# Exploring an antibody interface with the ribonuclease P protein

The target was the protein component of bacterial ribonuclease P, the enzyme that trims the 5′ ends of precursor tRNAs. The site spanned helices, strands and loops, mixing aromatic and aliphatic side chains with polar and positively charged ones.

Target sequence: MVSLGGFNTLKLHKEFQYVYKKGKNQHTASVVLFYLPQDGIRKVGFTATKKLGNAVKRNRAKRRMRACFCEFSPDLKDGIYIFVAKIALFDTSHENFKNDFKKVLYRAKTIA

Starting antibody Fv: VH: QVQLQQSGPRLVRPSQTLSLTCAISGDSIASNFVSWNWIRQSPSRGLEWLGYTLSLGSWFNDYAVSVKSRITVNPDTSRNQFTLQLNSVTPEDTALYYCARTDLVTNEHYWGQGTLVTVSS VL: QSALTQPASVSGSPGQSITISCTGTSSEIGIYPLFSWYQQHPDKAPKVLLYYSKNRQSGVSSRFSGSKSGNTASLTISGLQAEDQADYHCSSLGENFPLVFGGGTKLTVL

Modelled complex:
């Protein structure tokens, strides 16, 4: 089990489905956040669907999301976070992707 | 290539239920991160989003406040289609109805051909 | 009535540039609205031009460009051509993926 910035990584399909069903989502051109507030729980998941391309592309998308998450994780509220990569991520600079990532976190009111 | 083909009655009496179907080819309705929307257009209101069914591994729905008490959007995976049901219609529901697919990962957009529905006695 | 306000009509001459505005309020579309623009010719379904304010859909001419400032989006059509005569709609995508549309703008090419 991988720990990322003080958060445990989601592993089970049913955990993802629960957050999709019960959480609220925030949306940008390059990334989507599903957030479920839950005191005492700090979990994070990353989704890169096959629509993004081959395994190399999907792994790159996940690396970019993980890197951004680690930068913001010290300031985040408890809960369960799922980030979903959009295809535009591959044509988005690091700074613009980081700005999109910050926007979803801010709009979800996750910054403590 | 994804195509959306609409069908359903073009005349509905007031107080009845408007039912439309959108058949999908070139994709599965169960494709994850795809919203399946109903949108209508009239001279008085322009384009108006009515609601969707959204596939995220399971099914999620949301509806416009203006129709929320009367609307249902359902996926039908066995027929690869989705439906609109709008209850208790009035002449104000007369409009050109579109179904639309939005892919939340790729931003691909596909619209059906439109169905003009008249609500009159 | 519409959550997004567009001018009812605009006009321009071939070769000119025109701009169509789309303005909402934070209460209707949130504080980070994601605007899209659609072109609709008579008796046709709307066609997506721009999504998320400035990103062109694949196959859309670079003559179409978009910008956003706060709750106002702008569609600019440069090098206006006769086939640009159409209705133009804006929409906003908010929380949980609802769509809100403007009232539409009729563009006349003189």
């Amino acid at each position: 089990m991988v720990s990322l910035g003080g958060f445990n990584t989601l592993k089970l399909h049913k955990e993802f489905q629960y957050v999709y069903k019960k959480g609220k989502n925030q949306h940008t051109a390059s990334v989507v956040l599903f957030y479920l507030p839950q005191d005492g729980i700090r979990k994070v998941g990353f989704t890169a669907t096959k629509k993004l391309g081959n395994a190399v592309k999907r792994n790159r998308a996940k690396r970019r999301m993980r890197a951004c998450f680690c930068e913001f994780s010290p300031d985040l509220k408890d809960g369960i976070y799922i980030f979903v990569a959009k295809i535009a991520l591959f044509d988005t600079s690091h700074e613009n992707f980081k700005n999109d990532f910050k926007k979803v976190l801010y709009r979800a009111k996750t910054i403590a | 290539q994804v195509q959306l083909q609409q069908s359903g009655p073009r005349l509905v009496r007031p107080s009845q239920t408007l039912s439309l179907t959108c058949a999908i080819s070139g994709d599965s309705i169960a494709s994850n991160f795809v919203s399946w929307n109903w949108i209508r257009q009239s001279p008085s209101r322009g384009l108006e989003w009515l609601g969707y069914t959204l596939s995220l591994g399971s099914w999620f729905n949301d509806y416009a406040v203006s129709v929320k008490s009367r609307i249902t959007v359902n996926p039908d995976t066995s027929r690869n289609q989705f439906t609109l049901q709008l209850n208790s219609v009035t002449p104000e529901d007369t409009a050109l109805y579109y179904c639309a697919r939005t892919d939340l990962v790729t931003n691909e957009h596909y619209w059906g051909q439109g169905t003009l529905v008249t609500v009159s006695s | 009535q519409s959550a997004l306000t567009q001018p009812a009509s605009v006009s321009g001459s071939p070769g000119q540039s025109i701009t169509i505005s789309c303005t909402g309020t934070s209460s209707e579309i949130g504080i980070y609205p994601l605007f899209s623009w659609y072109q609709q010719h008579p008796d046709k379904a709307p066609k997506v031009l721009l999504y998320y304010s400035k990103n062109r859909q694949s196959g859309v001419s670079s003559r179409f460009s978009g910008s956003k400032s706060g709750n106002t989006a702008s569609l600019t059509i440069s090098g206006l051509q006769a086939e640009d005569q159409a209705d133009y709609h804006c929409s906003s995508l908010g929380e949980n993926f609802p769509l809100v549309f403007g009232g539409g703008t009729k563009l006349t090419v003189l």

All structures and binding outcomes here were computed, and none was measured. Numbering runs sequentially along each chain. Antibody residues are labelled VH or VL, and unlabelled residues belong to the target. Each round mutated the parent sequence, meaning the best design up to that point.

## Round 1: VH Leu56

Modelling VH leucine 56 to aspartate suggested much poorer binding. The CDR-H2 leucine had rested against the target's Tyr20 and Phe34. Aspartate kept Tyr20 and a backbone hydrogen bond to Gln17 but lost Phe34. Placing a charge beside these rings was probably costly.

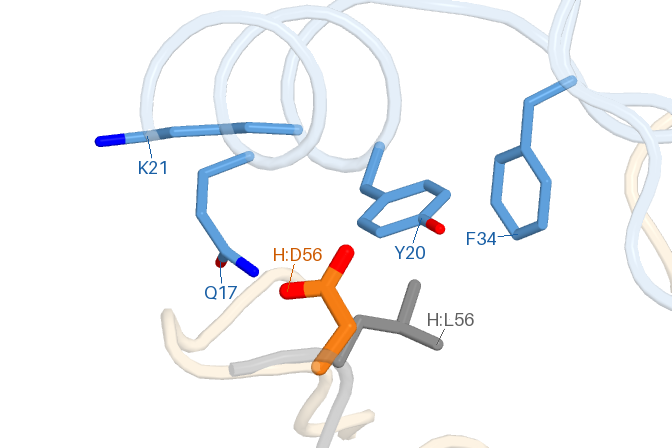
VH leucine 56 to aspartate near Gln17, Tyr20 and Phe34, with the old side chain gray, the new one orange and target residues blue. Here and below, any dashes link polar atoms that lie close in one sampled model; the text follows the consensus of the predictions, so the two can differ.

## Round 2: VH Phe33 and Val105

Changing VH phenylalanine 33 to tyrosine and VH valine 105 to glutamine gave a large predicted affinity loss. Tyrosine hydrogen-bonded to Tyr20 and Thr47 but no longer reached Phe34. Glutamine left Lys51 and Leu52, bonding instead to Thr49 and the Ala85 backbone. The new bonds apparently did not repay the lost nonpolar packing, though neither mutation was tested alone.

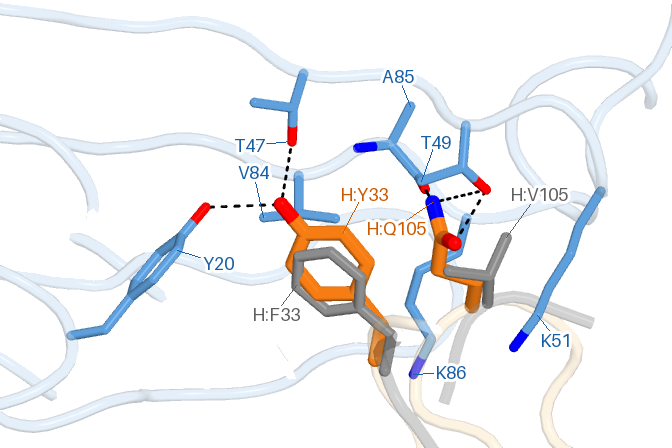
VH phenylalanine 33 to tyrosine and valine 105 to glutamine, among Tyr20, Thr47, Thr49 and Ala85.

## Round 3: VH Ser58 and VL Phe97

With VH serine 58 to asparagine and VL phenylalanine 97 to aspartate, predicted binding weakened sharply. The serine's hydrogen bonds to Gln17 gave way to asparagine touching Lys21. The phenylalanine had lain against Asn25 and His27, whereas aspartate found no lasting partner, and the antibody shifted on the target. Either loss could have been responsible.

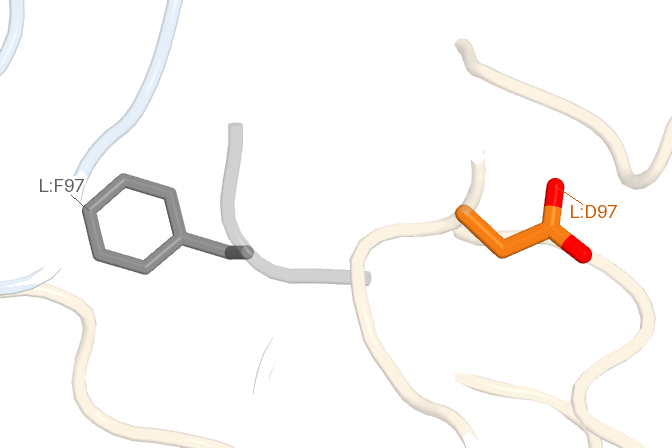
VL phenylalanine 97 to aspartate, with the old binder overlaid on the new pose.

## Round 4: VH Asp103 and Thr106

Upon mutating VH aspartate 103 to asparagine and VH threonine 106 to isoleucine, the complex was predicted to form less readily. Isoleucine kept the threonine's contact with Lys51 and added Ile87, but neutral asparagine gave up the aspartate's salt bridge to Lys51. The missing charge was a plausible cause, although this pair could not establish it.

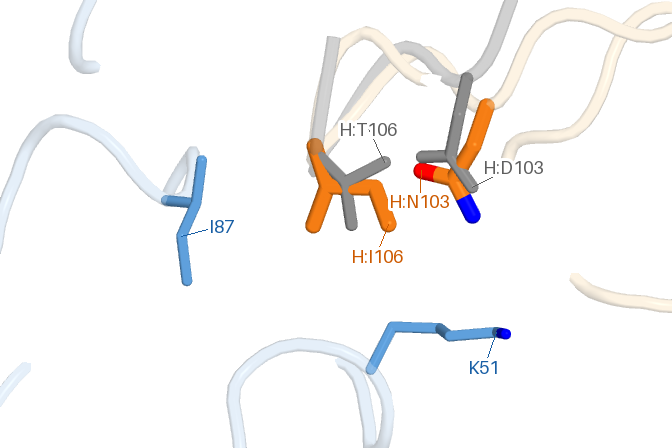
VH aspartate 103 to asparagine and threonine 106 to isoleucine, beside Lys51 and Ile87.

## Round 5: VH Gly57

Introduced into the parent sequence, VH glycine 57 to leucine tightened predicted binding. Glycine had only grazed Gln17. Leucine nestled among His13, Phe16, Gln17 and Tyr20, and its backbone took over the hydrogen bonding to Gln17 from its neighbours' backbones. Covering this partly aromatic helix face likely supplied the gain, and the mutation was carried forward.

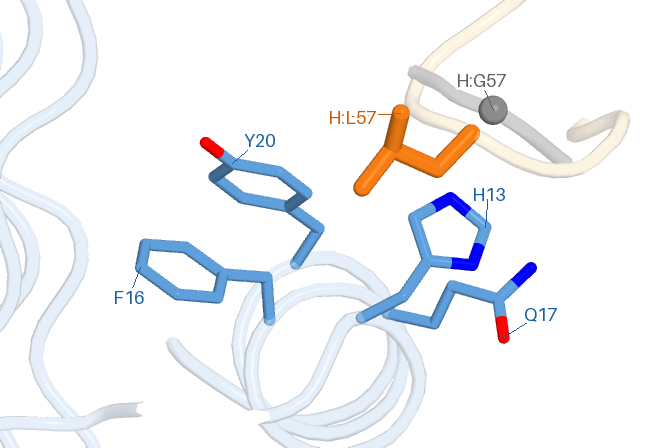
VH glycine 57 to leucine, with His13, Phe16, Gln17 and Tyr20.

## Round 6: VH Leu104

Next came VH leucine 104 to aspartate, which badly hurt predicted binding. The CDR-H3 leucine had merely brushed Lys86, yet the variant could not be placed reliably on the target. That faint contact did not explain so large an effect.

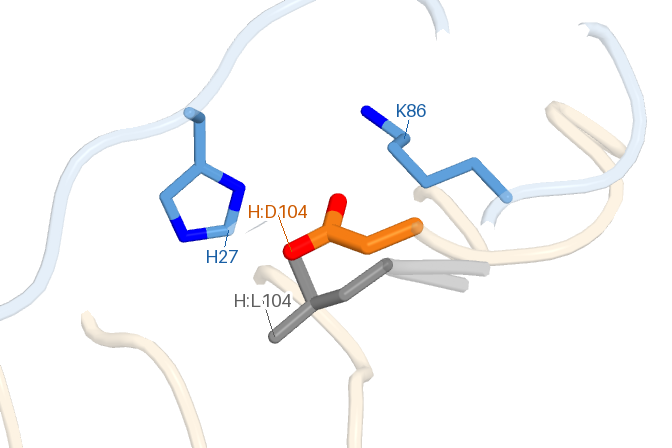
VH leucine 104 to aspartate, near His27 and Lys86.

## Round 7: VH Ser31 and VL Tyr32

Modelling VH serine 31 to asparagine with VL tyrosine 32 to serine suggested better binding. The VH position, previously without a stable partner, gained a hydrogen bond to Lys51. The VL position gave up leaning on Arg107 and only skimmed Lys103. The new bond, the reduced bulk or both may have helped. Both mutations joined the parent sequence.

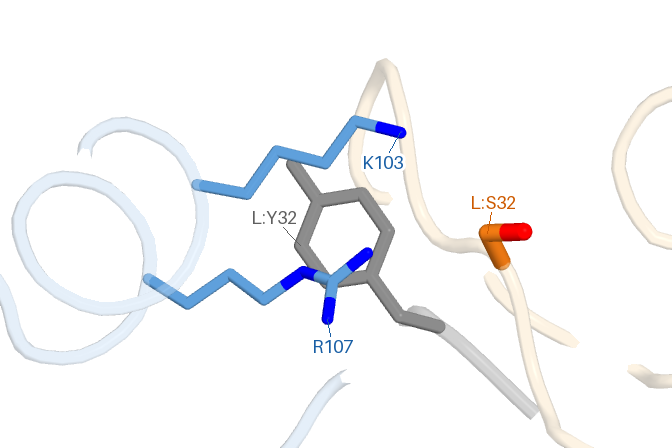
VL tyrosine 32 to serine near Lys103 and Arg107, with the old binder overlaid on the new pose.

## Round 8: VH Asp103

Changing VH aspartate 103 to tyrosine brought a large predicted affinity loss. Tyrosine still lay against Lys51, but the salt bridge vanished, as did hydrogen bonds to that lysine from VH Asn31 and VH Asn32. Together with round 4, this suggested that a negative charge here organised the contacts around Lys51.

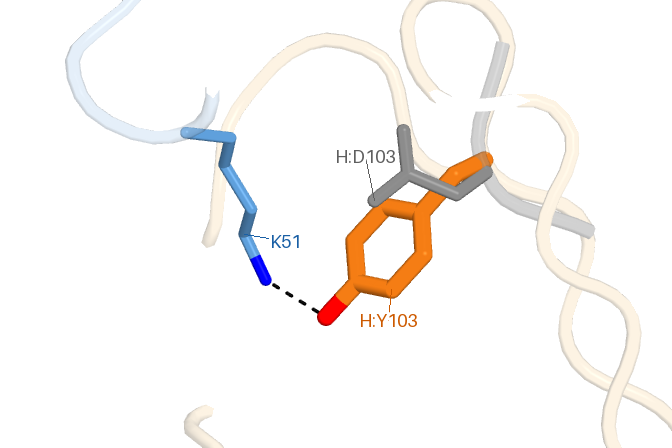
VH aspartate 103 to tyrosine, beside Lys51.

## Round 9: VL Ile31 and Tyr52

With VL isoleucine 31 to phenylalanine and VL tyrosine 52 to glutamate, predicted binding held roughly steady. Phenylalanine met Arg107 as isoleucine had, while glutamate lost the tyrosine's packing against Ala29 and Ala88. Both changes may have been tolerated, or their effects may have cancelled. Neither was kept.

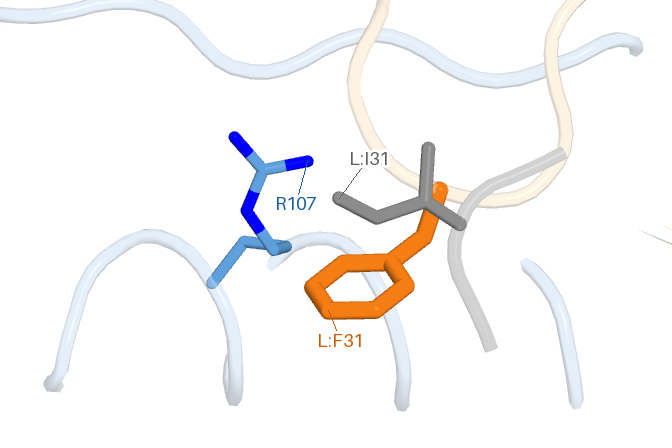
VL isoleucine 31 to phenylalanine, beside Arg107.

## Round 10: VH Leu57

Upon mutating VH leucine 57 to lysine, the complex was predicted to form far less readily. Lysine retained His13 and Gln17, including the backbone hydrogen bond, but lost Tyr20. Since glycine had also missed that ring, nonpolar contact with Tyr20 seemed central to leucine's advantage.

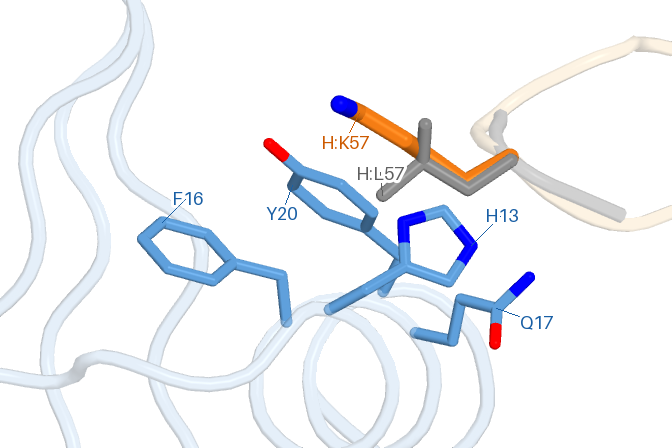
VH leucine 57 to lysine, with His13, Phe16, Gln17 and Tyr20.

## Round 11: VL Asn96

Built into the parent sequence, VL asparagine 96 to serine loosened predicted binding. The CDR-L3 asparagine had hydrogen-bonded to Asn25 through both backbone and side chain. Serine kept only the backbone bond, probably because its side chain was too short.

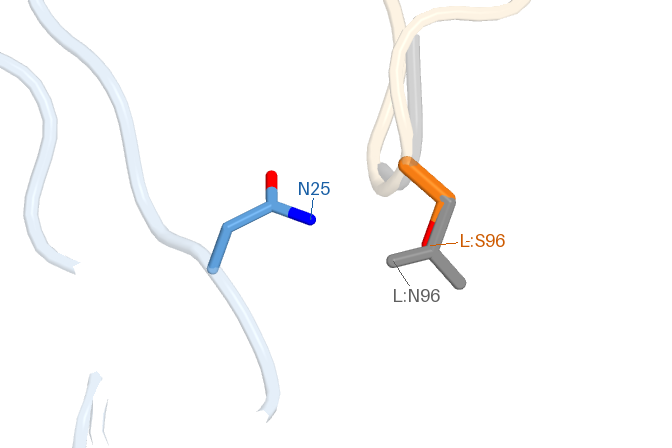
VL asparagine 96 to serine, beside Asn25.

## Round 12: VH Leu104

VH leucine 104 to aspartate was evaluated on the updated parent sequence, where it severely hurt predicted binding. As in round 6, a glancing contact with Lys86 gave way to an uncertain binding arrangement. Leucine may have supported the loop's shape, but the contacts could not show this.

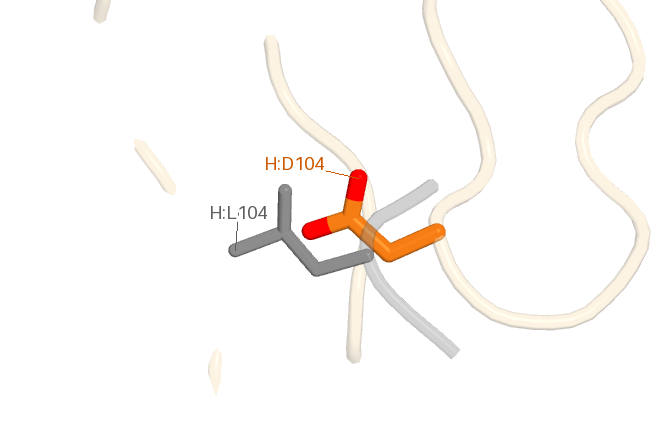
VH leucine 104 to aspartate, with the variant overlaid on the earlier design's pose.

## Round 13: VL Ile31 and Asn55

Modelling VL isoleucine 31 to proline with VL asparagine 55 to lysine suggested better binding. Proline kept Arg107 and added Lys103, while lysine grazed Ile87 from a previously unengaged position. New backbone hydrogen bonds linked VL Ser26 to Arg107 and VL Ser32 to Ala29, although VH Phe60 left Tyr20 and Lys21. Proline's rigidity may have settled CDR-L1 against the target, but its share was not isolated. Both mutations were carried forward.

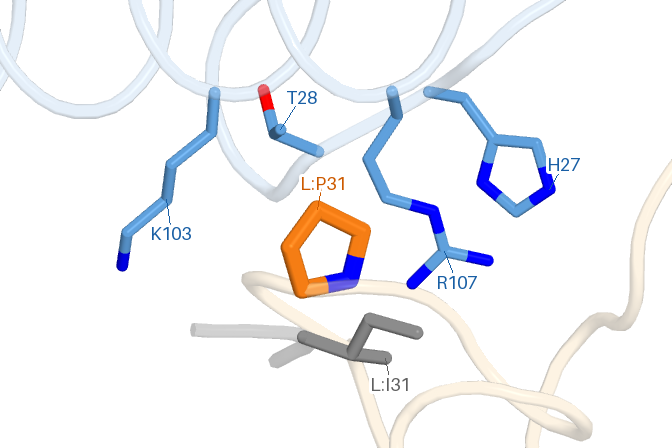
VL isoleucine 31 to proline, with His27, Thr28, Lys103 and Arg107.

## Round 14: VH Leu104

Changing VH leucine 104 to isoleucine left predicted affinity about level. Isoleucine stayed in faint contact with Lys86 and also brushed Val32. Set against the aspartate results, this implied that nonpolar character mattered more than exact shape. The parent sequence kept leucine.

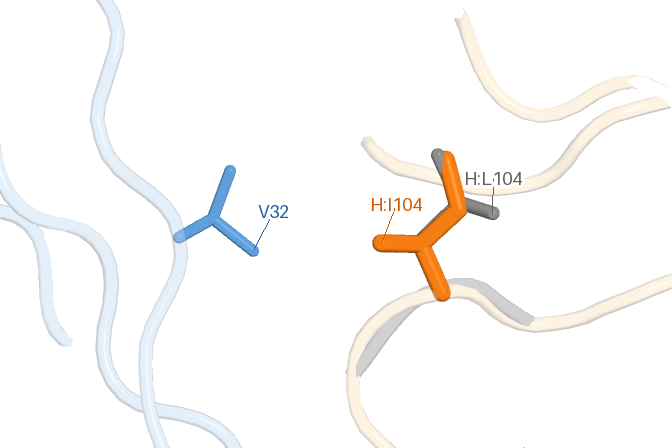
VH leucine 104 to isoleucine, near Val32.

## Round 15: VH Asn107

With VH asparagine 107 to leucine, predicted binding weakened. The asparagine had no persistent contact in this parent sequence, and leucine reached Lys86 and Ile87. However, VL Tyr52 lost its hydrogen bonds to the Ala29 and Ala88 backbones, and VH Phe33 lost its backbone bond to Lys51. The added packing apparently cost more than it returned.

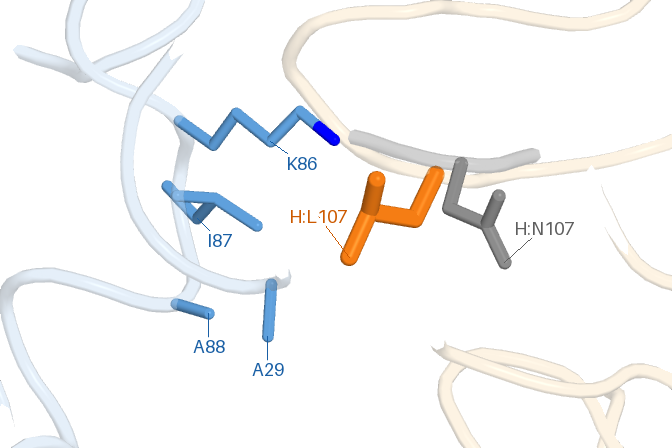
VH asparagine 107 to leucine, among Ala29, Lys86, Ile87 and Ala88.

## Round 16: VH Phe60 and Val105

Upon mutating VH phenylalanine 60 to histidine and VH valine 105 to isoleucine, the complex was predicted to form about as readily. Histidine reached Lys21, which phenylalanine no longer touched. Isoleucine preserved valine's packing against Lys51 and its backbone bond with Ile87, consistent with a conservative swap. Neither mutation was kept.

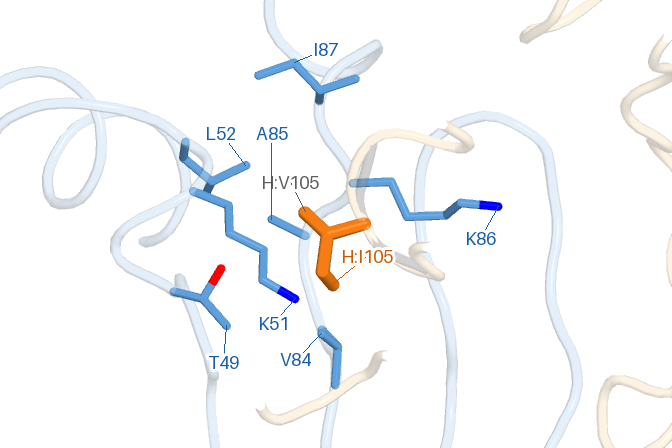
VH valine 105 to isoleucine, with Thr49, Lys51, Leu52 and Ile87.

## The resulting design

The best design came from round 13 and was predicted to bind far better than the start, with a confidently modelled interface. It carried Asn31 and Leu57 in VH, and Pro31, Ser32 and Lys55 in VL.

Final sequence: VH: QVQLQQSGPRLVRPSQTLSLTCAISGDSIANNFVSWNWIRQSPSRGLEWLGYTLSLLSWFNDYAVSVKSRITVNPDTSRNQFTLQLNSVTPEDTALYYCARTDLVTNEHYWGQGTLVTVSS VL: QSALTQPASVSGSPGQSITISCTGTSSEIGPSPLFSWYQQHPDKAPKVLLYYSKKRQSGVSSRFSGSKSGNTASLTISGLQAEDQADYHCSSLGENFPLVFGGGTKLTVL

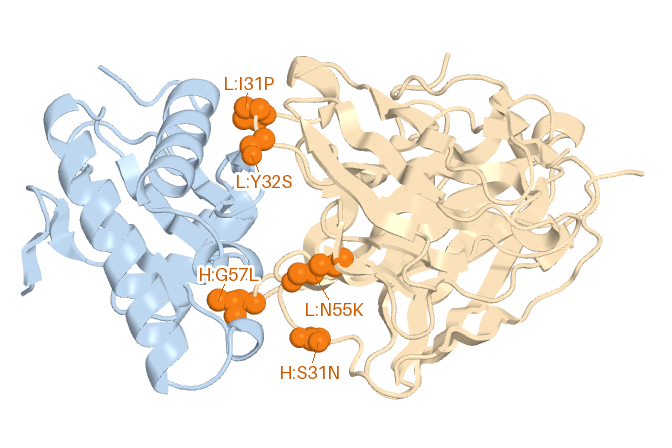
The final complex, with the target pale blue, the binder pale orange and side chains that differ from the start as orange spheres.

## What this target wants from a binder

The predictions favoured nonpolar side chains around the target's Tyr20 and Phe34, supplied by VH Phe33, VH Leu56 and VH Leu57. At Lys51 they favoured the negative charge of VH Asp103, alongside valine or isoleucine at VH 105. VH 104 was best kept aliphatic despite scarcely meeting the target.

In VL, they favoured the amide of VL Asn96 for bonding to Asn25. Paired mutations gave more tentative support to an aromatic VL Phe97 against His27, compact VL Pro31 and VL Ser32 near Lys103 and Ala29, and asparagine at VH 31.

They disfavoured aspartate at VH 56 or VH 104, lysine at VH 57, loss of the Lys51 salt bridge, and bulk at VH 107 that displaced existing hydrogen bonds. Although the site was rich in lysine, no variant that added an acidic residue improved predicted binding, so negative charge appeared useful only where it met a specific partner.